User: How does a nanobody grip a site made largely of loop, where prolines and other nonpolar side chains lie among acidic groups and exposed backbone? The target is a peptidase A2 domain-containing protein from Bacillota.

Target sequence: MNLKLKYGLPFTTVVLTHKGKSLSFDNFLIDTGSASTIIAAEIAVELGLGPEPLDVIRKIRGVGGTEYVYEKHISKIQLGTKKLTQFKIQIGDMDYGFEIDGILGMDYLMKSKVVIDLENMILV

Starting nanobody: EVQLVESGGGLVQPGRSLTLSCAASGFTVSRYGVGWYRQAPGKQRELVAAIFRRITNYADSVKGRFTISRDNAKNSIYLQMNSLRPEDTALYYCAARVTDEPSLYWGQGTQVTVSS

A model of the two together, with the target as the first chain:
């Protein structure tokens, strides 16, 4: 798996699958500073993961203050050969000033047992 | 105390338009997920439209015809229903979940009937 450096940050391609619909997204940030995996609302709605009043809402803290996200379980999230099913994701606005599809946080990175090789710019 | 009060339902002919309103009290609609559900006779309650912050979500059966909006000054949400069809006939409910609370809040409902 190749990492691509964009704006000084490591990005990769993730395949998201929900209820039989599967789409590939190239602008997933690898972020060991995030406890949670967060998906941009625009792509979540496209996959049928739009907000509902019944959804759990979480308050998250980050650089720049407090944000609110809603939670869903996605059928599958896949990074190369590493896949997790029925995975809990957070969904919200991605107002980073550049194009971003989502953040792979420590929850995904630890469960998928990925190795981040910044010397060679790859994931294993 | 959280309250949701729907209004604007009625009998309309197919192809016409109707606007539903939901006045909220006891919480601020701009901070939470709010939306509209509907239930036709003999059917399960289904999501029609929802808004969470800047994000909207619509049932496939209403996309392009219905629009959800929010007026923060009036603490209200609206459902603009265009090109109404007989299958849109249902009791329409406003619903909300306030953060960090287990309770889901519902209005009493407003009836929409689309018939010749």
């Amino acid at each position: 798996m190749n990492l691509k450096l964009k704006y000084g940050l490591p990005f990769t391609t993730v395949v998201l699958t929900h209820k039989g619909k599967s789409l590939s997204f190239d602008n997933f940030l690898i972020d060991t500073g995030s406890a949670s995996t967060i998906i941009a609302a625009e792509i979540a709605v496209e996959l049928g993961l739009g907000p509902e009043p019944l959804d759990v809402i979480r308050k998250i803290r980050g650089v720049g203050g407090t944000e609110y996200v809603y939670e869903k379980h996605i059928s599958k999230i896949q990074l190369g050969t590493k896949k997790l099913t029925q995975f809990k994701i957070q969904i919200g606005d991605m107002d980073y000033g550049f194009e971003i599809d989502g953040i792979l946080g420590m929850d995904y990175l630890m469960k998928s047992k990925v190795v981040i090789d910044l010397e060679n710019m790859i994931l294993v | 105390e959280v309250q949701l009060v729907e209004s604007g339902g009625g009998l309309v002919q197919p192809g016409r338009s109707l606007t539903l309103s939901c006045a909220a009290s006891g919480f601020t609609v701009s901070r939470y997920g709010v939306g509209w559900y509907r239930q036709a006779p003999g059917k399960q309650r289904e999501l029609v439209a929802a808004i969470f912050r800047r994000i909207t979500n619509y049932a496939d059966s209403v996309k392009g015809r219905f629009t959800i909006s929010r007026d923060n000054a009036k603490n209200s949400i609206y459902l603009q229903m265009n090109s109404l069809r007989p299958e849109d006939t249902a009791l329409y409910y406003c619903a909300a979940r306030v953060t960090d609370e287990p309770s889901l809040y519902w209005g009493q409902g407003t009836q929409v009937t689309v018939s010749s």

Model: It has to cover nonpolar surface without burying polar groups that lack partners. All structures and binding effects here are computed from a model's assessment of the interface, not measured. Numbering is sequential along each chain and follows no antibody scheme. Each step is compared with the reference, the best design so far.

User: What does Ala50Lys/Thr99Ile do?

Model: Binder Ala50, in CDR2, rests on target Pro53, while Thr99, in CDR3, meets target Ile57 and Tyr68. The pair is predicted to be very harmful and is dropped. No reliable binding pose emerges. A long, charged lysine may fit poorly against the proline, but either replacement could be responsible.

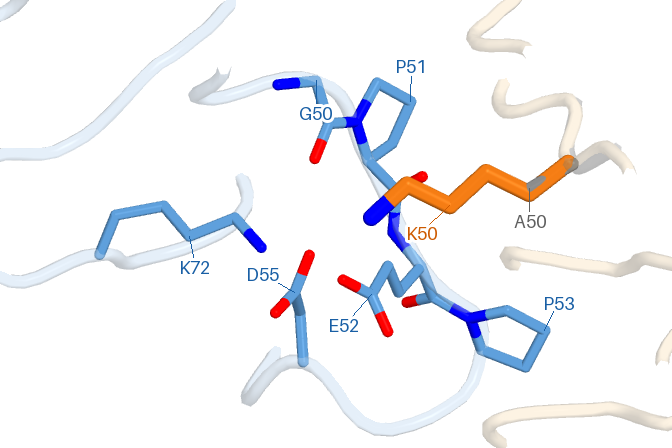
Ala50Lys is overlaid on the reference pose near target Pro51, Glu52 and Pro53, with the old side chain gray, the new one orange and target residues blue. Here and below, any dashes link polar atoms that lie close in one sampled model; the discussion ignores those that don't recur across predictions.

User: And Ala50Val/Arg53Tyr?

Model: Binder Ala50 touches target Pro53, and Arg53, also in CDR2, forms a salt bridge with target Glu67. This combination is predicted to be harmless but no better, so the reference stands. Val50 spans target Pro51, Glu52 and Pro53, and Tyr53 trades the bridge for packing against target Tyr68. The bridge seems dispensable, unless the added packing offsets its loss.

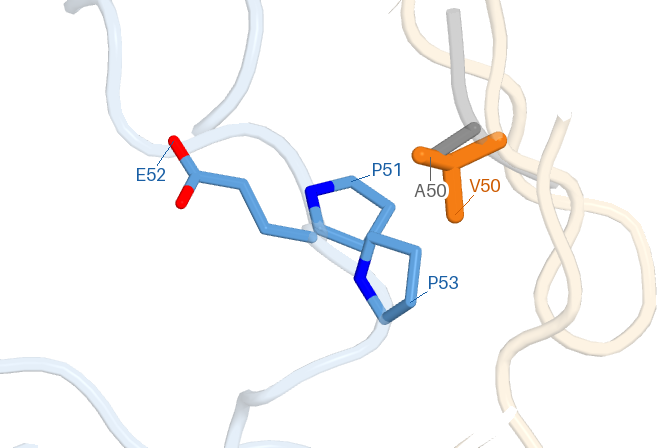
Ala50Val is shown beside target Pro51, Glu52 and Pro53.

User: What about Gly33Tyr in CDR1?

Model: Binder Gly33 only grazes target Pro53 and Ile57. Tyrosine is predicted to be harmful, so glycine stays. The model cannot place this variant confidently; perhaps the space cannot accommodate a ring tipped with a hydroxyl.

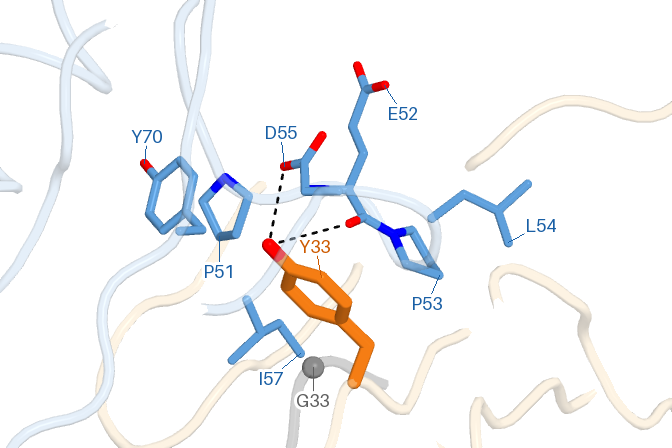
Gly33Tyr appears with target Pro51 through Asp55, Ile57 and Tyr70.

User: How does Phe52Gly fare?

Model: Binder Phe52, in CDR2, nestles among target Pro51, Ile57, Tyr68, Val69 and Tyr70. Its replacement is predicted to be severely harmful and is rejected. No dependable pose remains, probably because glycine leaves nothing to cover that nonpolar patch and also loosens the backbone.

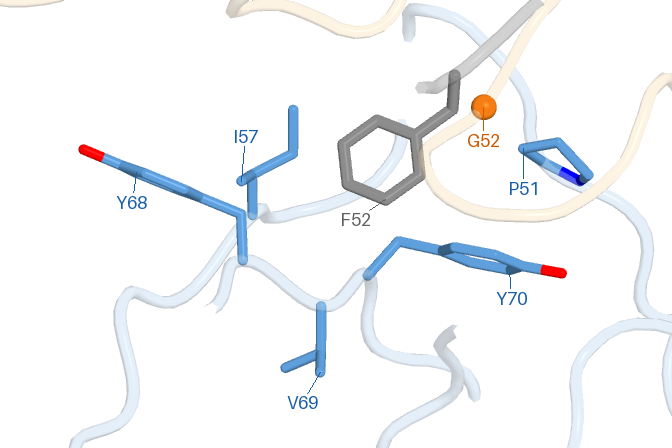
Phe52Gly is overlaid on the reference pose among target Pro51, Ile57, Tyr68, Val69 and Tyr70.

User: What happens with Arg53Lys?

Model: Binder Arg53 pairs with target Glu67. The predicted effect is neutral, leaving the reference unchanged. Lysine keeps the salt bridge and adds a hydrogen bond to the backbone of target Tyr68, so either positive side chain appears to serve.

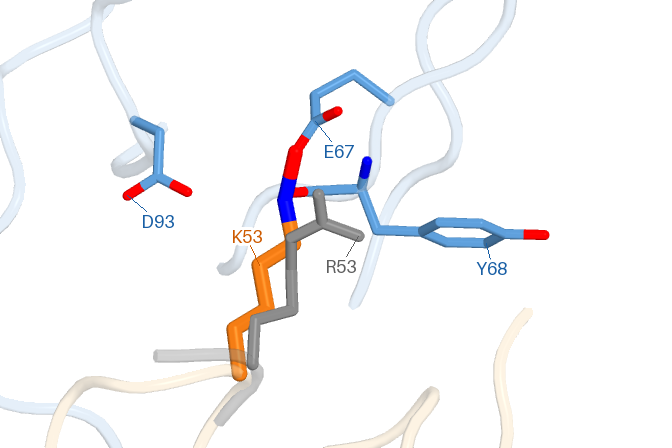
Arg53Lys is shown with target Glu67, Tyr68 and Asp93.

User: And next door, Arg54Lys?

Model: Binder Arg54 makes a salt bridge with target Asp93. Lysine is predicted to be harmless, with no gain, and is not adopted. It scarcely reaches the aspartate, which suggests that this bridge contributes little.

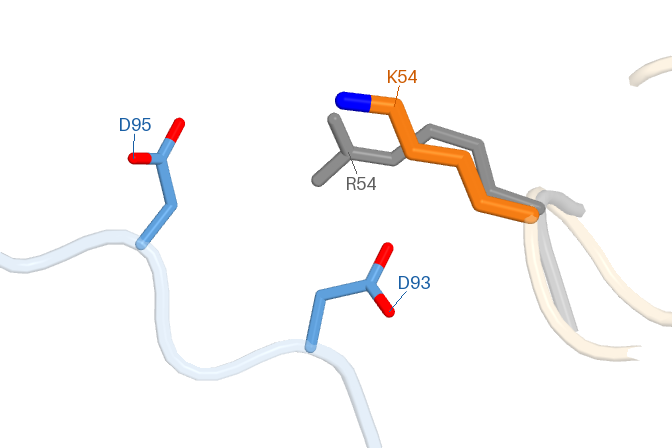
Arg54Lys is shown near target Asp93 and Asp95.

User: What does Gly33Phe do?

Model: Binder Gly33 has only glancing contact with target Pro53 and Ile57. Phenylalanine is predicted to make little difference, and the reference holds. The ring lies against target Pro51, Glu52, Pro53, Asp55, Ile57 and Tyr70, while binder Arg97 shifts its hydrogen bond from the backbone of target Leu54 to that of Pro53. The extra packing may just repay the cost of making room. Since this ring is tolerated, tyrosine's difficulty probably lies in its hydroxyl.

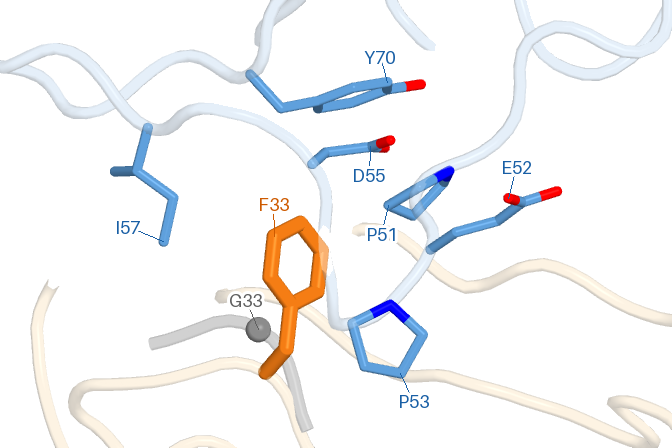
Gly33Phe appears among target Pro51, Glu52, Pro53, Asp55, Ile57 and Tyr70.

User: How about Arg97Asn in CDR3?

Model: Binder Arg97 donates a hydrogen bond to the backbone of target Leu54. This replacement is predicted to be helpful, and the variant becomes the reference. Asn97 keeps a bond to that backbone, packs against the same leucine and adds a backbone-to-backbone hydrogen bond with target Pro53. Binder Leu47 also gains contact with target Pro53, and binder Pro102 with target Leu54. The shorter side chain plausibly lets the target loop settle closer.

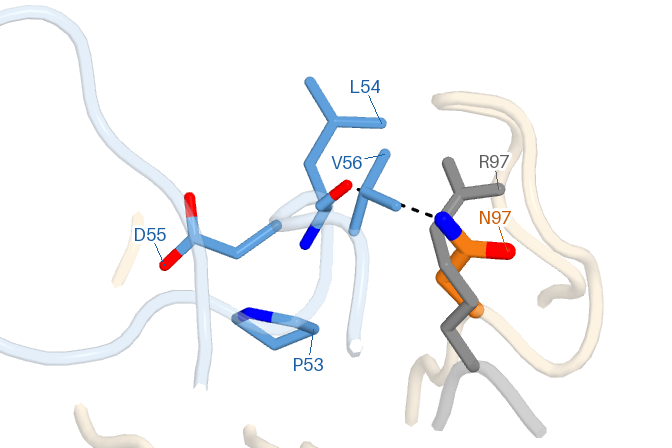
Arg97Asn is shown with target Pro53, Leu54, Asp55 and Val56.

User: What comes of Arg31Ala/Leu104Ile?

Model: Binder Arg31, in CDR1, leans on target Tyr68, and Leu104, in CDR3, on target Pro53 and Leu54. Together the replacements are predicted to be harmful, and neither is kept. Ala31 has no lasting target contact. Ile104 retains both partners, but binder Asn97 loses its backbone bond to target Pro53. The cost could come from lost packing at position 31, from isoleucine's branching nudging the loop, or both.

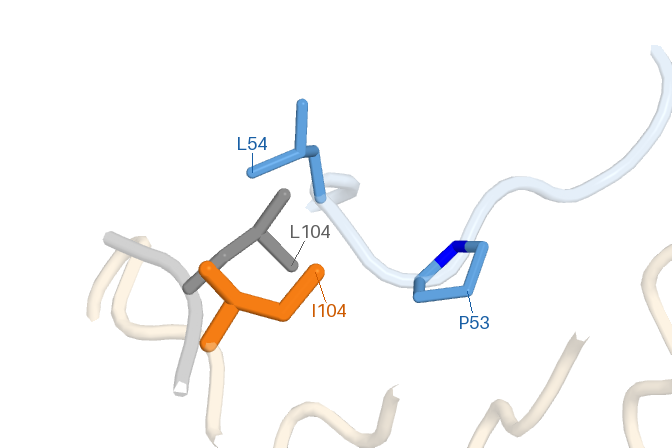
Leu104Ile is shown beside target Pro53 and Leu54.

User: And Thr56Tyr/Ser103Met?

Model: Binder Thr56, in CDR2, brushes target Pro51, and Ser103, in CDR3, brushes target Leu54. The pair is predicted to be helpful and joins Asn97 in the reference. Tyr56 only skims target Val45 and Pro51, and Met103 remains marginal to target Leu54. These contacts do not explain the gain, and neither replacement can be credited alone.

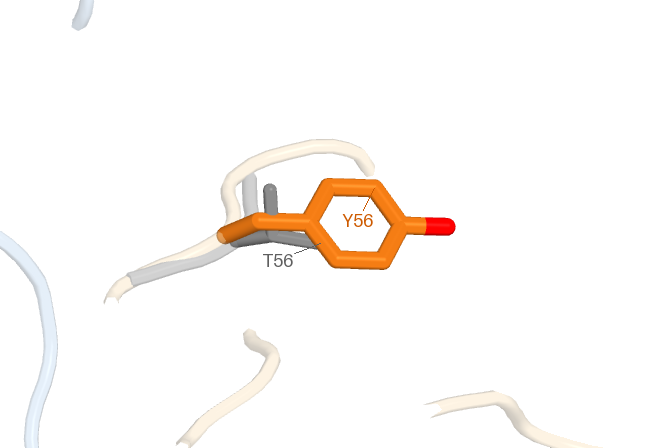
Thr56Tyr is shown with no target residue near enough to be drawn.

User: What does Gly33Ala do?

Model: Binder Gly33 still sits at the fringe of target Pro53 and Ile57. Alanine is predicted to be helpful and is carried forward. It lightly touches target Pro51, Glu52, Pro53 and Ile57, while binder Ala50 loses contact with target Glu52. A methyl group may fill a small gap or steady the backbone without demanding the room that a ring needs.

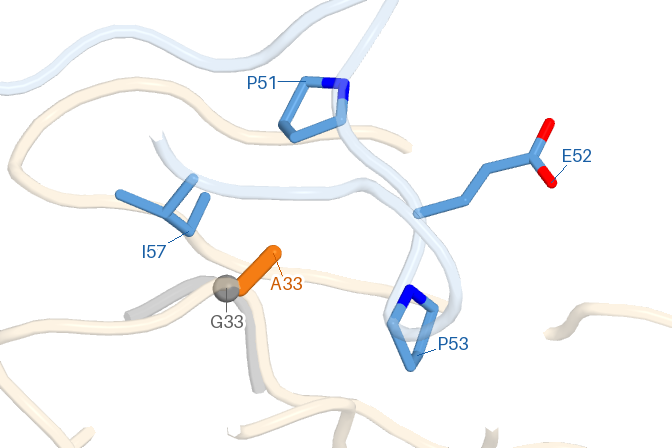
Gly33Ala appears with target Pro51, Glu52, Pro53 and Ile57.

User: How does Leu104Tyr fare?

Model: Binder Leu104 covers target Pro53 and Leu54. Tyrosine here is predicted to be very harmful, so leucine stays. Of those partners, Tyr104 keeps only Leu54, and that target residue loses its hydrogen bond with binder Asn97 and its contact with binder Pro102, meeting binder Tyr37 and Trp106 instead. The large, rigid ring seems to displace the target loop.

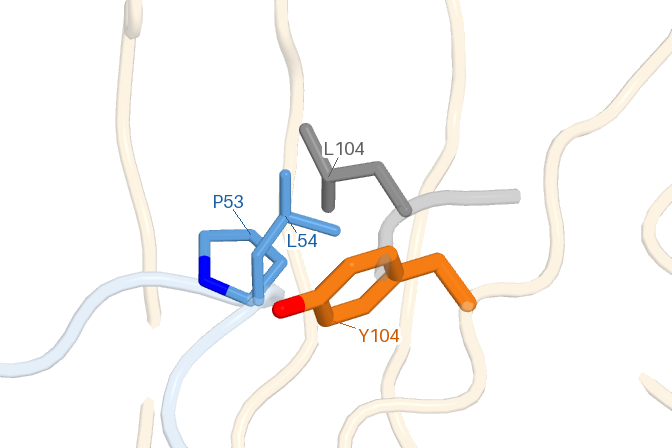
Leu104Tyr is shown beside target Pro53 and Leu54.

User: What about Arg53Lys on the current reference?

Model: Binder Arg53 still bridges to target Glu67. Lysine is again predicted to be harmless without helping, and arginine remains. The bridge persists and the bond to the backbone of target Tyr68 reappears, apparently adding little.

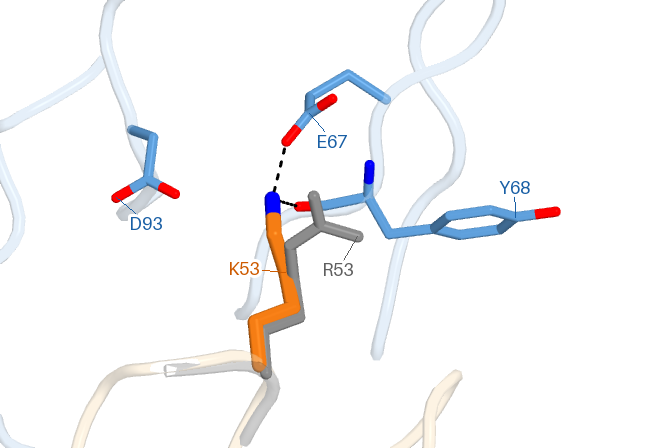
Arg53Lys appears with target Glu67, Tyr68 and Asp93.

User: And Ile55Thr/Asn57Trp in CDR2?

Model: Binder Ile55 contacts target Ala41 and Pro51. Binder Asn57 lies against target Gly50 and Pro51 and hydrogen-bonds to that proline's backbone. The step is predicted to be harmful and is discarded. Thr55 keeps both partners, but Trp57 loses the bond and most of the packing, although binder Arg54 gains a salt bridge with target Asp95. Losing the asparagine is a plausible cause, but the more polar threonine could also contribute.

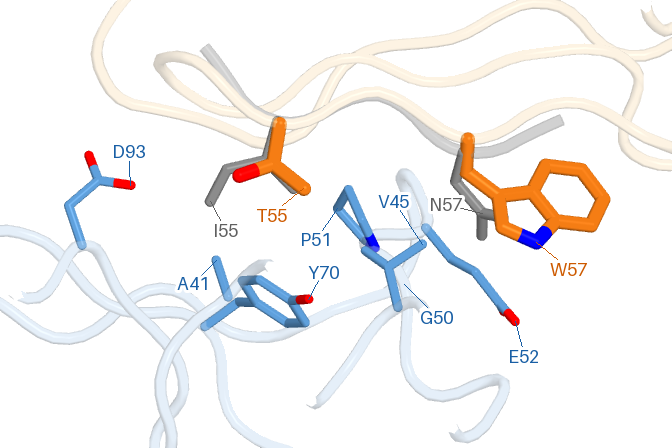
Ile55Thr/Asn57Trp is shown with target residues including Ala41, Val45, Gly50 and Pro51.

User: What happens with Asn57Glu/Pro102Trp?

Model: Binder Asn57 bonds to the backbone of target Pro51, and Pro102, in CDR3, sits on target Leu54 and Val56. This pair is predicted to be strongly harmful, so the reference stands. Glu57 stays against target Gly50 and Pro51 without the bond, and Trp102 holds only target Val56. Binder Tyr37 gains hydrogen bonds, but binder Leu47 and Ala50 lose target Pro53, suggesting a shifted interface. Either an acid near target Glu52 or tryptophan's bulk might cause that.

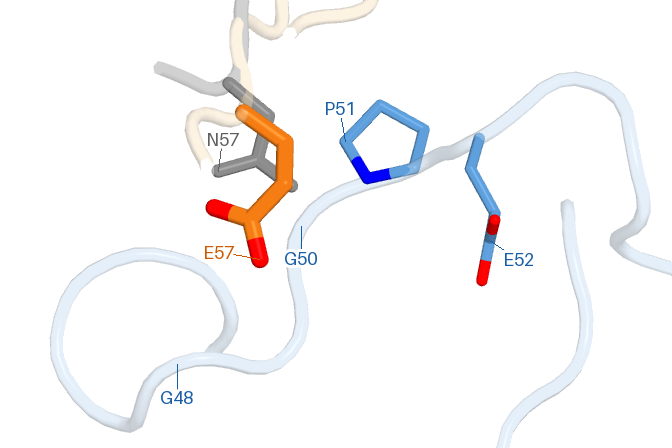
Asn57Glu is shown near target Gly48, Gly50, Pro51 and Glu52.

User: What does Arg31Tyr do?

Model: Binder Arg31 rests against target Tyr68. The replacement is predicted to be neutral and is not retained. Tyr31 meets the same ring, so this contact probably depends more on surface than on charge.

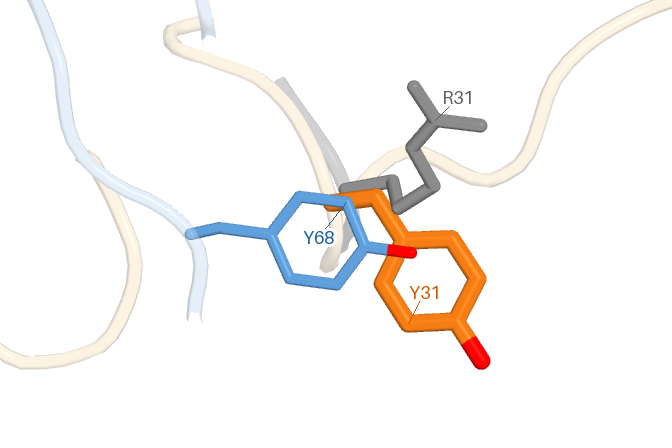
Arg31Tyr is shown beside target Tyr68.

User: How about Asp100Gly in CDR3?

Model: Binder Asp100 makes only faint contact with target Val56 and Arg58. Glycine is predicted to be harmful, and aspartate stays. Gly100 has no consistent partner, and binder Tyr32 loses its packing against target Ile57. A floppier CDR3 or lost attraction to the target arginine could explain the cost.

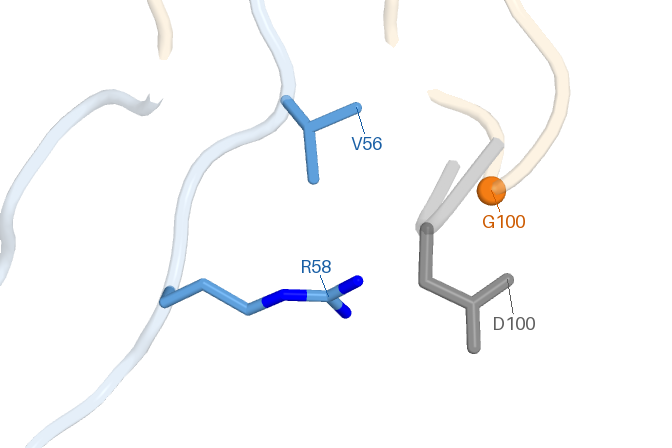
Asp100Gly appears with target Val56 and Arg58.

User: And Leu104Met?

Model: Binder Leu104 lies over target Pro53 and Leu54. Methionine is predicted to be harmless, though no improvement, so the reference is unchanged. It keeps both contacts, presumably because a flexible nonpolar chain adapts where tyrosine cannot.

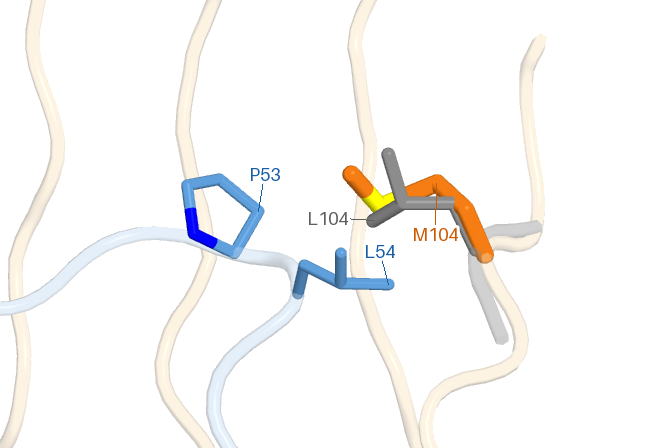
Leu104Met is shown beside target Pro53 and Leu54.

User: What does Val34Leu do in CDR1?

Model: Binder Val34 hardly reaches target Pro53. Leucine is predicted to be harmful and is set aside. Its own contact is just as faint, but binder Tyr32 loses target Ile57, while binder Arg31 gains a hydrogen bond to target Tyr68. The effect may be indirect, with the larger side chain reshaping CDR1.

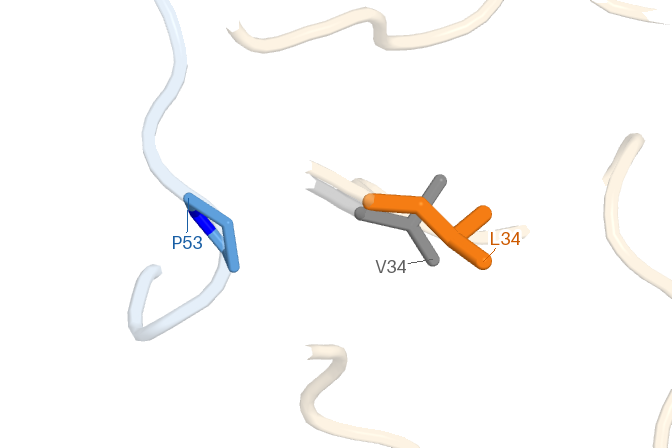
Val34Leu is shown near target Pro53.

User: Which design ranks highest overall?

Model: The one carrying Gly33Ala/Thr56Tyr/Arg97Asn/Ser103Met, which is predicted to be far better than the start and has a confidently modelled interface.

Its sequence: EVQLVESGGGLVQPGRSLTLSCAASGFTVSRYAVGWYRQAPGKQRELVAAIFRRIYNYADSVKGRFTISRDNAKNSIYLQMNSLRPEDTALYYCAANVTDEPMLYWGQGTQVTVSS

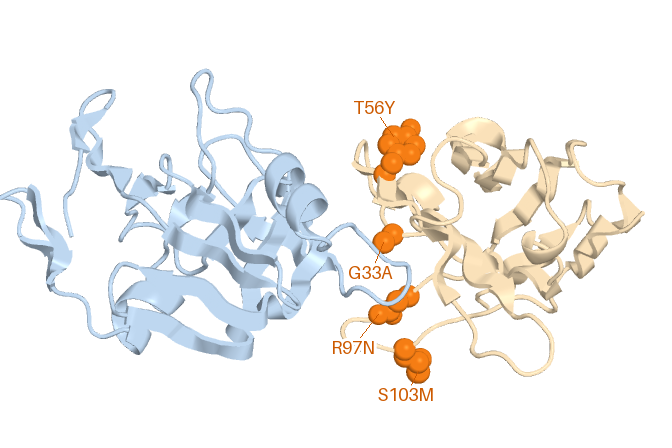
The whole complex is shown with the target pale blue, the binder pale orange and the side chains that differ from the start as orange spheres.

User: So what does this target want from a binder?

Model: The predictions favor a close fit around the target loop from Gly50 to Leu54. On the binder, that means aromatic Phe52 on the neighbouring nonpolar patch, and short, polar Asn57 and Asn97 bonding to the loop's backbone. Binder Tyr37, Leu47, Ala50, Ile55 and Pro102 supply the surrounding packing, along with leucine or methionine at 104.

Alanine is the best residue tried at binder position 33, and Tyr56 with Met103 is favored as a pair. Binder Val34 and Asp100 are worth keeping despite little direct contact. The salt bridges seem more forgiving, with arginine or lysine serving at binder positions 53 and 54.

In the binder, the predictions disfavor glycine at 52 or 100, tyrosine at 33 or 104, and leucine at 34. Lysine at 50, glutamate or tryptophan at 57, tryptophan at 102 and isoleucine at 104 also warrant caution, though each appears only alongside another replacement.